# Nanobody design against a BON domain-containing protein

The target is a BON domain-containing protein from an Armatimonadota bacterium.

Target sequence: MGSWEDACLEAAVRQSLERDPNMAGSHIQIEVEAGRVCLRGFVRSTRQRERAFSVARNFGGTEGVEGDLLLTP

Starting nanobody (the binder, numbered sequentially along the chain): QVQLVESGGGLVQAGGSLRLSCAASGSLSSIVGMGWYRQAPGKERELVAAITIRGTIFYADSVKGRFTISRDNAKNTVYLQMNSLKPEDTAVYYCNFVDIDIGGGRHYLYDYWGKGTPVTVSS

In silico complex, binder last:
């Protein structure tokens, strides 16, 4: 269980990805601990993969972004 | 130009109950969390209870089992039901909403604060 700040960052990243029409069809799990964002799951293109990491990295308070997003066209 | 309107504070005897409400109005981009902090004289402001838009709930250890946070899904409103109140719960209670500030290049989490509603619990 992370801090309240981690929970807010997780909620923010998820909402941003869910509202992005370019991320349609993706299935991404997000976990945050001490500002470190981990993305796991499936994306439909390399562009979606890069977009997901970029979204997470663009939030203030993000200490790092990692994870495995597998392609499933 | 977001305004938070708190209500429900006041004077109550130990063992009693109060229900705090906080409604947000104005232009909010994307709320991700809401909650309640409190500050007693001479002390630091502390998190009492909070809930994310996804339903994750946090409570301070000192209030677990006695306080319940909830939100109205149809409105930007958060509630704090405070039961079994103790004199040490005496404080000014502040409503907090966490919003995403979607600017050009970077996104930031931004806190909005109410003006506070006093709660006094007498022995």
């Amino acid at each position: 269980m992370g801090s309240w700040e981690d929970a807010c960052l997780e909620a923010a990243v998820r909402q941003s990805l869910e509202r992005d029409p370019n991320m349609a069809g993706s299935h991404i799990q997000i976990e945050v601990e001490a500002g470190r964002v981990c993305l796991r799951g499936f994306v439909r293109s390399t562009r979606q993969r890069e977009r997901a990491f970029s979204v997470a990295r663009n939030f203030g308070g993000t200490e790092g972004v990692e994870g495995d997003l597998l392609l499933t066209p | 130009q977001v305004q938070l309107v708190e209500s429900g504070g006041g004077l109550v005897q130990a063992g009693g109950s109060l229900r705090l409400s906080c409604a947000a109005s104005g232009s909010l981009s994307s709320i991700v969390g809401m909650g309640w902090y409190r500050q007693a004289p001479g002390k630091e402001r502390e998190l009492v209870a909070a809930i994310t838009i996804r339903g994750t709930i946090f409570y301070a250890d000192s209030v677990k089992g006695r306080f319940t946070i909830s939100r109205d899904n149809a409105k930007n409103t958060v509630y704090l039901q405070m039961n079994s109140l103790k004199p040490e719960d005496t404080a000014v209670y502040y409503c907090n909403f966490v919003d995403i500030d979607i600017g050009g290049g970077r996104h930031y989490l931004y806190d909005y604060w109410g003006k506070g509603t006093p709660v006094t619990v007498s022995s």

All structures and effects below are a model's predictions, plausible but unmeasured.

## Mutant 1

Q: What comes of swapping the binder's phenylalanine 58 to lysine in CDR2?

A: Predicted binding is much weaker. Phe58 lies against the target's Met1, Gly2, Ser3, Trp4 and Ala7, whereas lysine only grazes Gly2 and Trp4. The binder's framework Leu47 also loses target Trp4. In this parent, a broad aromatic ring seems to cover the patch better than a flexible, charged chain.

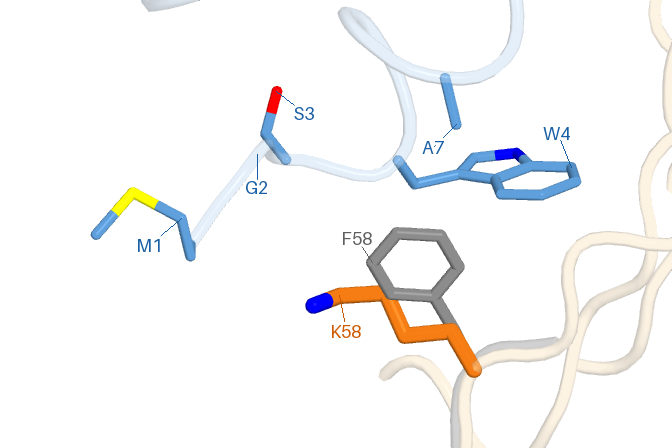
Binder phenylalanine 58 (gray) to lysine (orange), with target Met1, Gly2, Ser3, Trp4 and Ala7 in blue. Throughout, dashed lines are the polar contacts of just the one model drawn; the discussion ignores those that don't recur across predictions.

## Mutant 2

Q: How does the binder fare with isoleucine 53 to threonine in CDR2, plus valine 98 to leucine and isoleucine 100 to glutamate in CDR3?

A: It underperforms badly in silico. The parent's Val98 rests on target Cys8, and its Ile100 on target Ala12 and Phe59, while Ile53 hardly engages. Extra bulk or charge could disturb these nonpolar contacts, but the mutant cannot be placed reliably on the target, so the cause stays open.

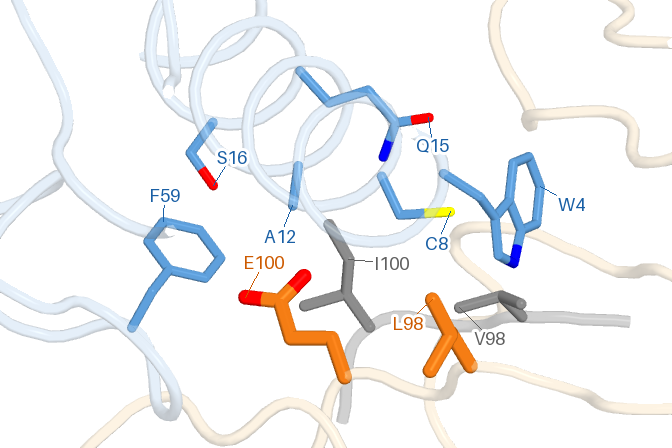
Isoleucine 100 to glutamate and valine 98 to leucine, with target Cys8, Ala12 and Phe59.

## Mutant 3

Q: What follows from isoleucine 100 to asparagine, arginine 106 to threonine and histidine 107 to tyrosine, all in the binder's CDR3?

A: Predicted affinity increases, making this the new parent. Asn100 keeps the packing on target Ala12 and Phe59, and its amide adds hydrogen bonds to Gln15, Ser16 and the Ala12 backbone. Tyr107 reaches target Arg51 and Val55 but loses a backbone bond to Asn58. Thr106 gives up arginine's bond to the target's Phe59 backbone. The added polar contacts may help, though no swap is tested alone.

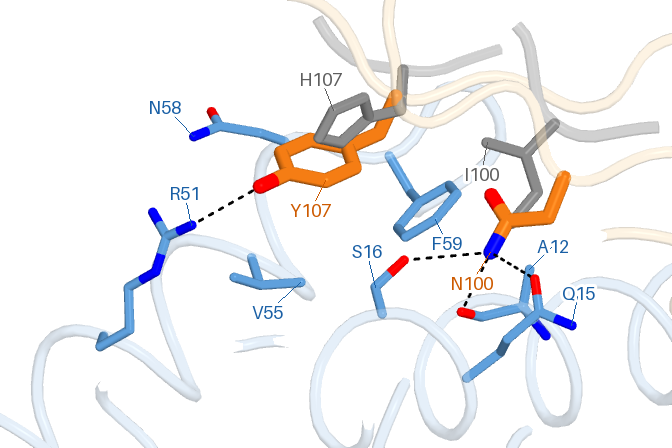
Histidine 107 to tyrosine and isoleucine 100 to asparagine, with target Ala12, Gln15, Ser16, Arg51, Val55 and Phe59.

## Mutant 4

Q: What is the effect of aspartate 101 to valine and tyrosine 107 to histidine in the binder's CDR3?

A: The pair is computed to be favorable and is carried forward. His107 gives up target Arg51 and Val55 but again pairs its backbone with both Asn58 and Gly60. Binder Arg54 gains a salt bridge to target Glu18. Position 101 has no lasting target contact either way, so any contribution is presumably indirect. Evidently the previous gain can survive without Tyr107.

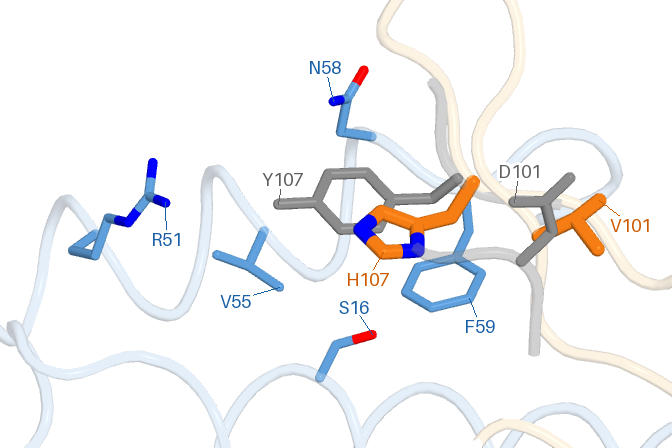
Tyrosine 107 to histidine and aspartate 101 to valine, with target Arg51, Val55, Asn58 and Phe59.

## Mutant 5

Q: What happens with the binder's alanine 50 to methionine and arginine 54 to serine in CDR2, plus leucine 109 to isoleucine in CDR3?

A: The set is predicted to impair binding severely. Serine loses arginine's contacts with target Arg14 and Glu18. Ile109 only brushes the target where leucine sits on Cys8 and Leu9. Met50 still meets target Trp4. Thinner contact at two sites is a plausible cause.

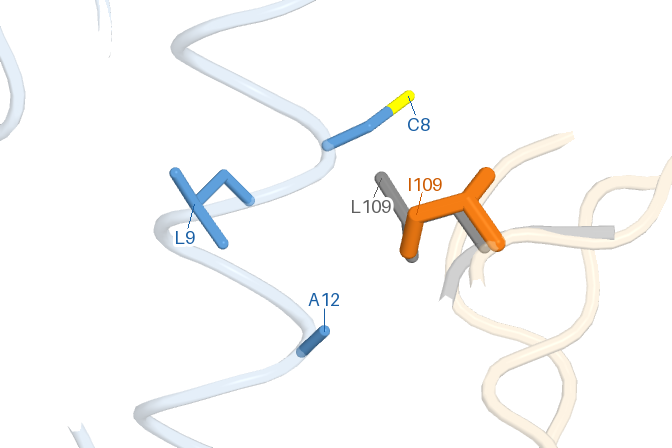
Leucine 109 to isoleucine, with target Cys8, Leu9 and Ala12.

## Mutant 6

Q: What does serine 30 to glutamate do in the binder's CDR1?

A: Predicted affinity decreases. Serine scarcely meets target Gln15 and Arg19, while glutamate hydrogen-bonds to the first and forms a salt bridge with the second. However, binder Ser29 loses its backbone bond to target Arg19, Val32 leaves target Ala11, and Asn100 loses its bond to target Ala12. The new charge pair may cost more in overall fit than it returns.

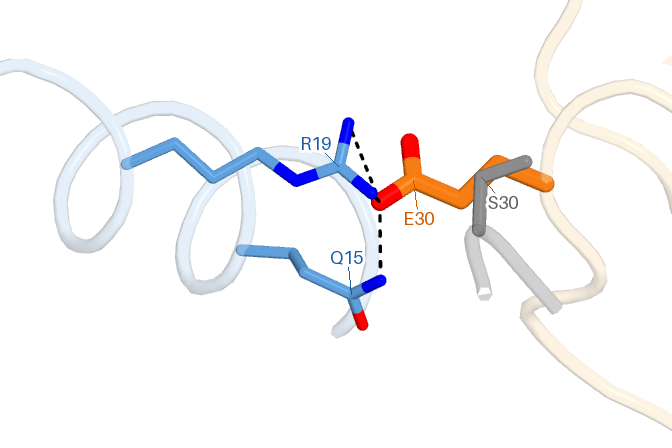
Serine 30 to glutamate, with target Gln15 and Arg19.

## Mutant 7

Q: How does arginine 54 to tyrosine in the binder's CDR2 compare with the parent?

A: Predicted binding is stronger, and the swap is kept. Arginine pairs with target Glu18 but sits close to the like-charged Arg14. Tyrosine packs against target Ala11, Arg14 and Glu18, and hydrogen-bonds to Glu18 and the Gln15 backbone. Binder Ile31, Val32 and Thr52 gain contacts too. A neutral ring with a hydroxyl probably suits this mixed-charge surface by offering packing and hydrogen bonding without repulsion.

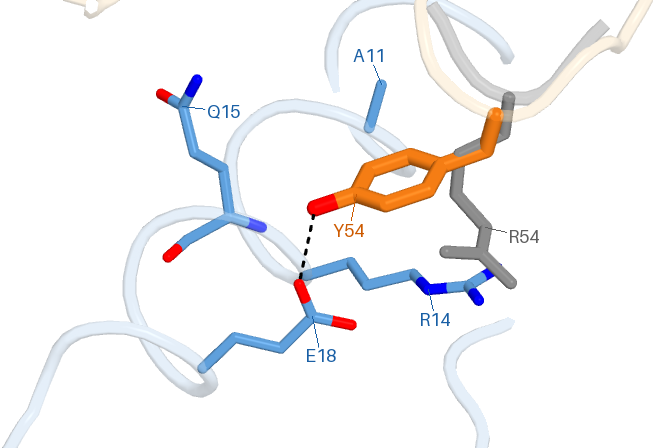
Arginine 54 to tyrosine, with target Ala11, Arg14, Gln15 and Glu18.

## Mutant 8

Q: What results from the binder's alanine 50 to proline and tyrosine 54 to leucine in CDR2, with tyrosine 108 to tryptophan in CDR3?

A: The mutant underperforms in silico. Leu54 touches target Glu10, Ala11 and Arg14, but its side chain cannot supply tyrosine's hydrogen bonds, which may explain the decline. Pro50 retains target Trp4, and Trp108 gains target Gly60, without rescuing the combination.

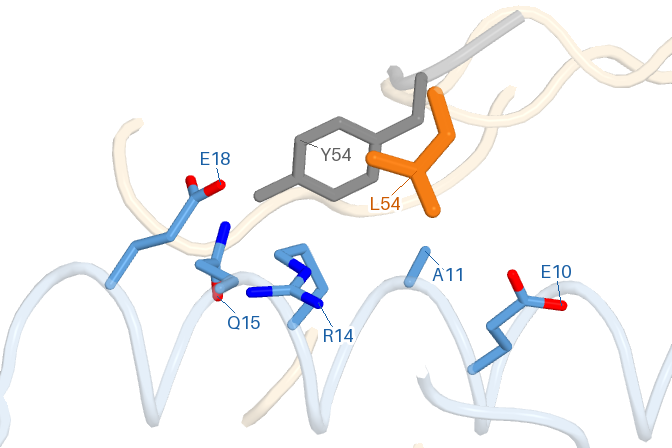
Tyrosine 54 to leucine, with target Glu10, Ala11, Arg14, Gln15 and Glu18.

## Mutant 9

Q: How do serine 29 to valine in CDR1 and leucine 109 to glutamate in CDR3 affect the binder?

A: Together they are computed to be unfavorable. Position 29 bonds to target Arg19 through its backbone, so valine preserves that link. Glu109 merely skims target Cys8, Leu9 and Ala12, and binder His107 loses its backbone bond to target Gly60. A carboxylate is probably a poor match for the nonpolar patch that leucine occupies.

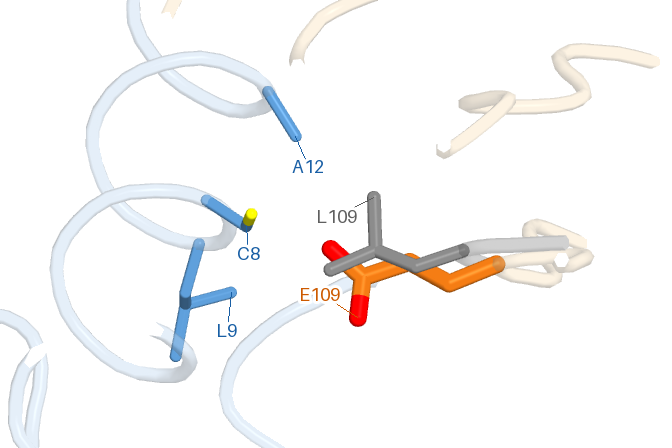
Leucine 109 to glutamate, with target Cys8, Leu9 and Ala12.

## Mutant 10

Q: What about the binder's serine 30 to isoleucine in CDR1, tyrosine 54 to proline in CDR2 and leucine 109 to isoleucine in CDR3?

A: Predicted affinity decreases sharply. Of tyrosine's target partners, Pro54 keeps only Ala11. Ile30 settles against target Gln15 and Arg19, and Ile109 trades target Cys8 for Leu9. Binder Ser29 and Asn100 both lose hydrogen bonds. Removing tyrosine likely matters, but the swaps cannot be separated.

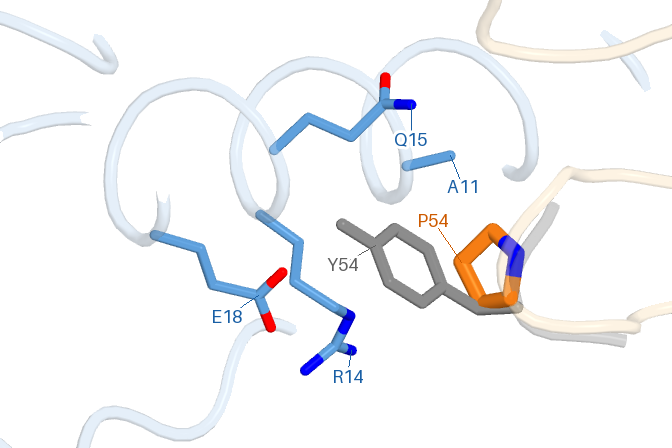
Tyrosine 54 to proline, with target Ala11, Arg14, Gln15 and Glu18.

## Mutant 11

Q: What comes of the binder's phenylalanine 58 to lysine in CDR2, alongside asparagine 100 to aspartate and glycine 103 to isoleucine in CDR3?

A: This mutant outperforms the parent in silico and replaces it. Phe58 by now only grazes target Trp4, while Lys58 packs against it and hydrogen-bonds to the target's Gly2 backbone. Unlike in mutant 1, there is little aromatic contact to lose, which may explain why lysine is tolerated. Asp100 keeps target Ala12 and Phe59 but drops asparagine's hydrogen bonds, and Ile103 makes no persistent contact. The gain cannot be assigned to one swap.

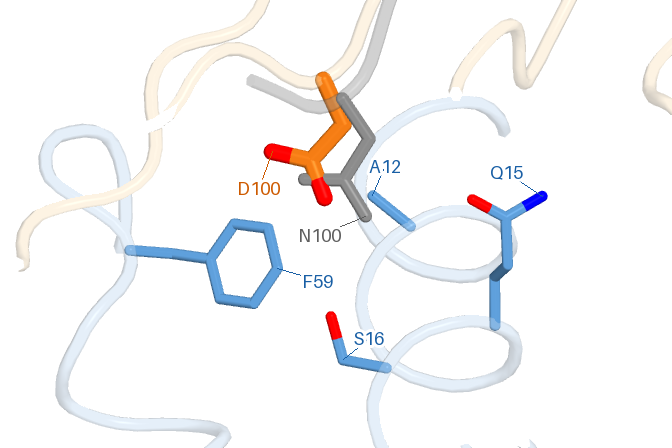
Asparagine 100 to aspartate, with target Ala12, Gln15, Ser16 and Phe59.

## Mutant 12

Q: What do threonine 106 to isoleucine and leucine 109 to phenylalanine do in the binder's CDR3?

A: Predicted binding is essentially unchanged, so the parent stays. Phe109 adds target Ala12 to leucine's Cys8 and Leu9, and Ile106 firms up a faint contact with target Asn58. Meanwhile, binder Asp100 leaves target Ala12 and Phe59. The gains and losses may cancel.

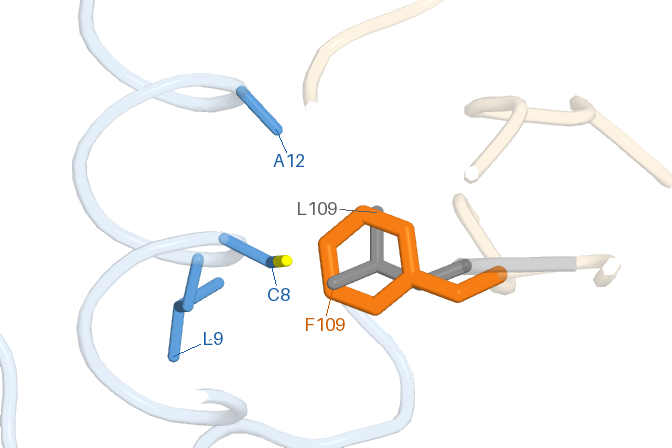
Leucine 109 to phenylalanine, with target Cys8, Leu9 and Ala12.

## Mutant 13

Q: How does the binder respond to valine 98 to tryptophan in CDR3?

A: The swap is computed to be strongly unfavorable. Tryptophan keeps target Cys8 and reaches Glu5. Although other contacts appear, binder Ser29, Leu47 and Asp100 lose target Arg19, Trp4 and Phe59, respectively. Such scattered losses suggest that the large ring pushes the binder out of position.

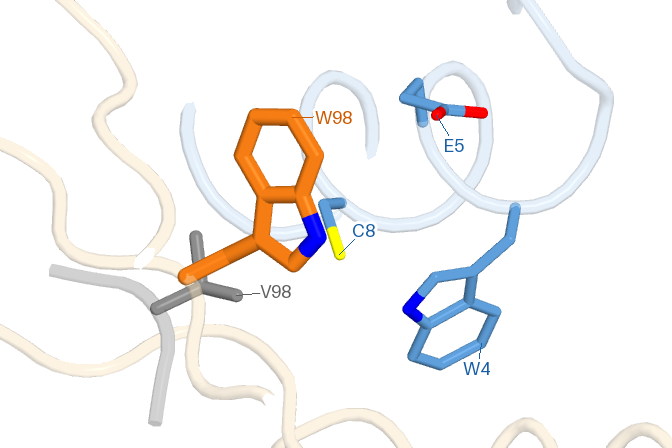
Valine 98 to tryptophan, with target Trp4, Glu5 and Cys8.

## Mutant 14

Q: What follows from the binder's methionine 34 to isoleucine in CDR1, alanine 50 to valine in CDR2 and histidine 107 to isoleucine in CDR3?

A: Predicted binding is far weaker. All three positions keep their target contacts: 34 faintly and 50 directly with Trp4, and 107 with Asn58, Phe59 and Gly60. Binder Asp100 does lose target Ala12 and Phe59, but that also happens in mutant 12 without a net penalty. The contacts do not explain this drop.

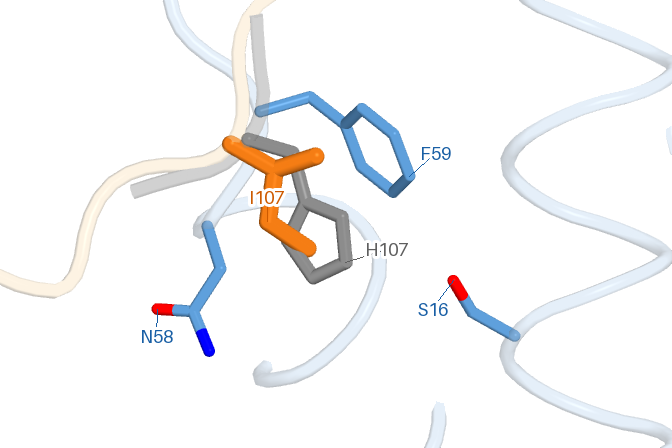
Histidine 107 to isoleucine, with target Ser16, Asn58 and Phe59.

## Mutant 15

Q: What is the effect of the binder's methionine 34 to tryptophan in CDR1, with threonine 52 to valine and lysine 58 to tyrosine in CDR2?

A: The trio is predicted to impair binding greatly. Val52 keeps target Ala7 but exchanges Trp4 and Ala11 for Cys8. Tyr58 covers target Ser3, Trp4 and Ala7 while losing the bond to Gly2, and Trp34 stays marginal. Binder Ser29, Ile53 and Tyr54 lose target Arg19, Gln15 and Glu18, respectively, suggesting a shift away from that end of the helix.

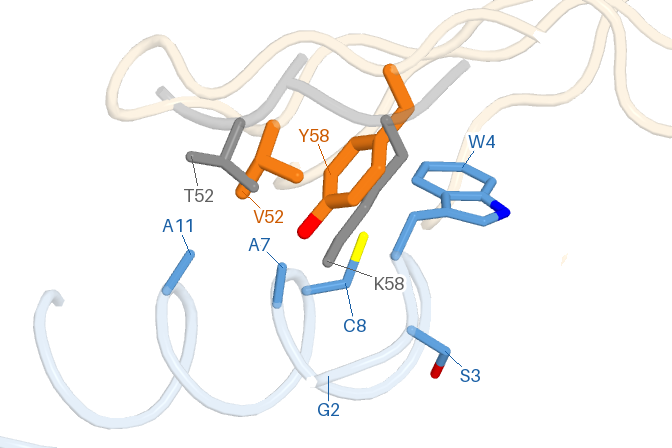
Threonine 52 to valine and lysine 58 to tyrosine, with target Gly2, Ser3, Trp4, Ala7, Cys8 and Ala11.

## Mutant 16

Q: How does the binder fare with isoleucine 31 to leucine in CDR1 and isoleucine 53 to glycine in CDR2?

A: Predicted affinity decreases. Position 31 remains at the fringe of target Gln15, while glycine removes Ile53's packing on that residue and may loosen the loop. Binder Ser30 gains hydrogen bonds to target Gln15 and Arg19, but Ser29 loses its own, and Asp100 leaves target Ala12.

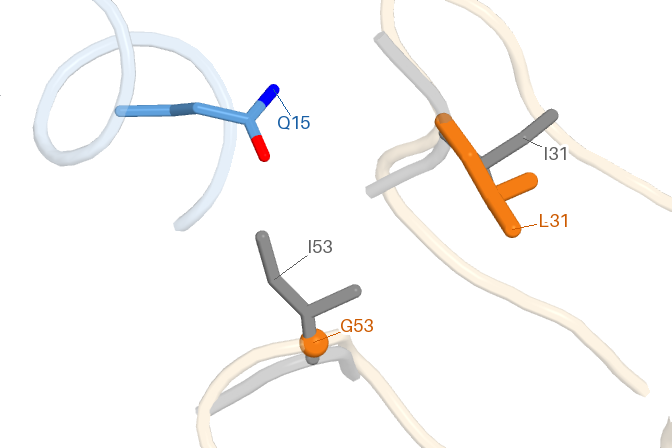
Isoleucine 31 to leucine and isoleucine 53 to glycine, with target Gln15.

## Mutant 17

Q: What happens with the binder's tyrosine 54 to glycine in CDR2 and valine 98 to serine in CDR3?

A: The mutant underperforms by a wide margin in silico. Glycine forfeits tyrosine's contacts with target Ala11, Arg14, Gln15 and Glu18. Ser98 still touches target Cys8, though with less nonpolar surface. Binder Ser29, Val32 and Leu47 lose contacts too, consistent with a less secure fit.

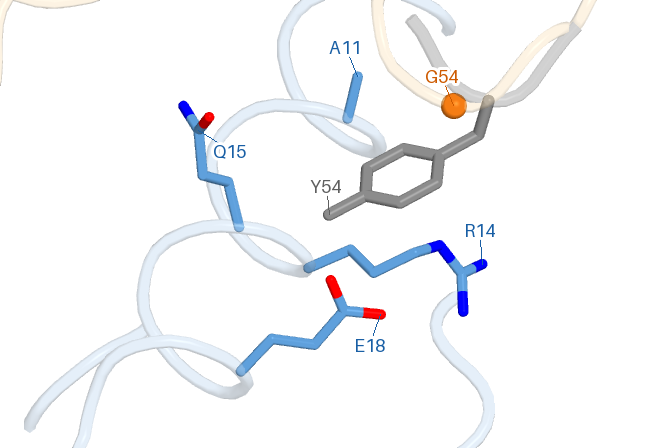
Tyrosine 54 to glycine, with target Ala11, Arg14, Gln15 and Glu18.

## What this target wants from a binder

The best design is mutant 11, with a confidently modelled interface and much stronger predicted binding than the start. It carries Tyr54, Lys58, Asp100, Val101, Ile103 and Thr106.

Final sequence: QVQLVESGGGLVQAGGSLRLSCAASGSLSSIVGMGWYRQAPGKERELVAAITIYGTIKYADSVKGRFTISRDNAKNTVYLQMNSLKPEDTAVYYCNFVDDVIIGGTHYLYDYWGKGTPVTVSS

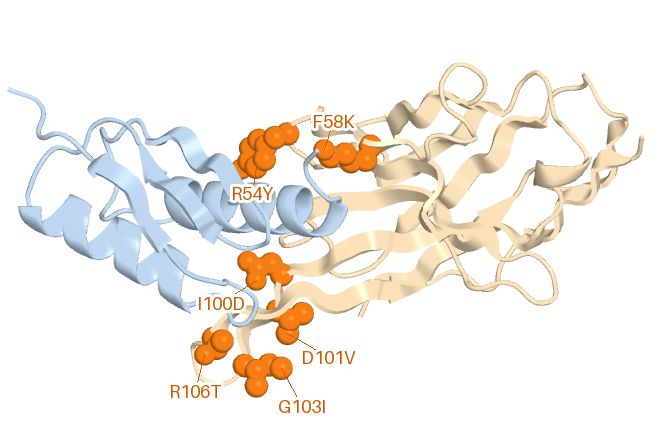
The final complex, with the target pale blue, the binder pale orange and side chains that differ from the start as orange spheres.

The predictions favor tyrosine at binder position 54, where it packs and hydrogen-bonds across the target's Ala11, Arg14, Gln15 and Glu18. This is the only gain traced to a single swap.

Along the same helix, they favor modest nonpolar side chains on the binder: Val98 on target Cys8, Val32 on Ala11 and Ala12, Ile53 on Gln15, and Leu109 on Cys8 and Leu9, where phenylalanine also seems tolerated. Target Trp4 is met by the binder's Leu47, Ala50, Thr52 and Lys58, although lysine's value depends on context.

Binder position 100 accepts asparagine or aspartate against target Ala12 and Phe59. Backbone hydrogen bonds hold the edges, from binder Ser29 to target Arg19 and from binder His107 to target Asn58 and Gly60.

The predictions argue against tryptophan at binder position 98 and glutamate at 30. Less certainly, since these swaps come in groups, they disfavor shrinking 53 or 54, replacing Ala50 and putting a negative charge at 109. A new contact is worth little if it displaces the ones already there.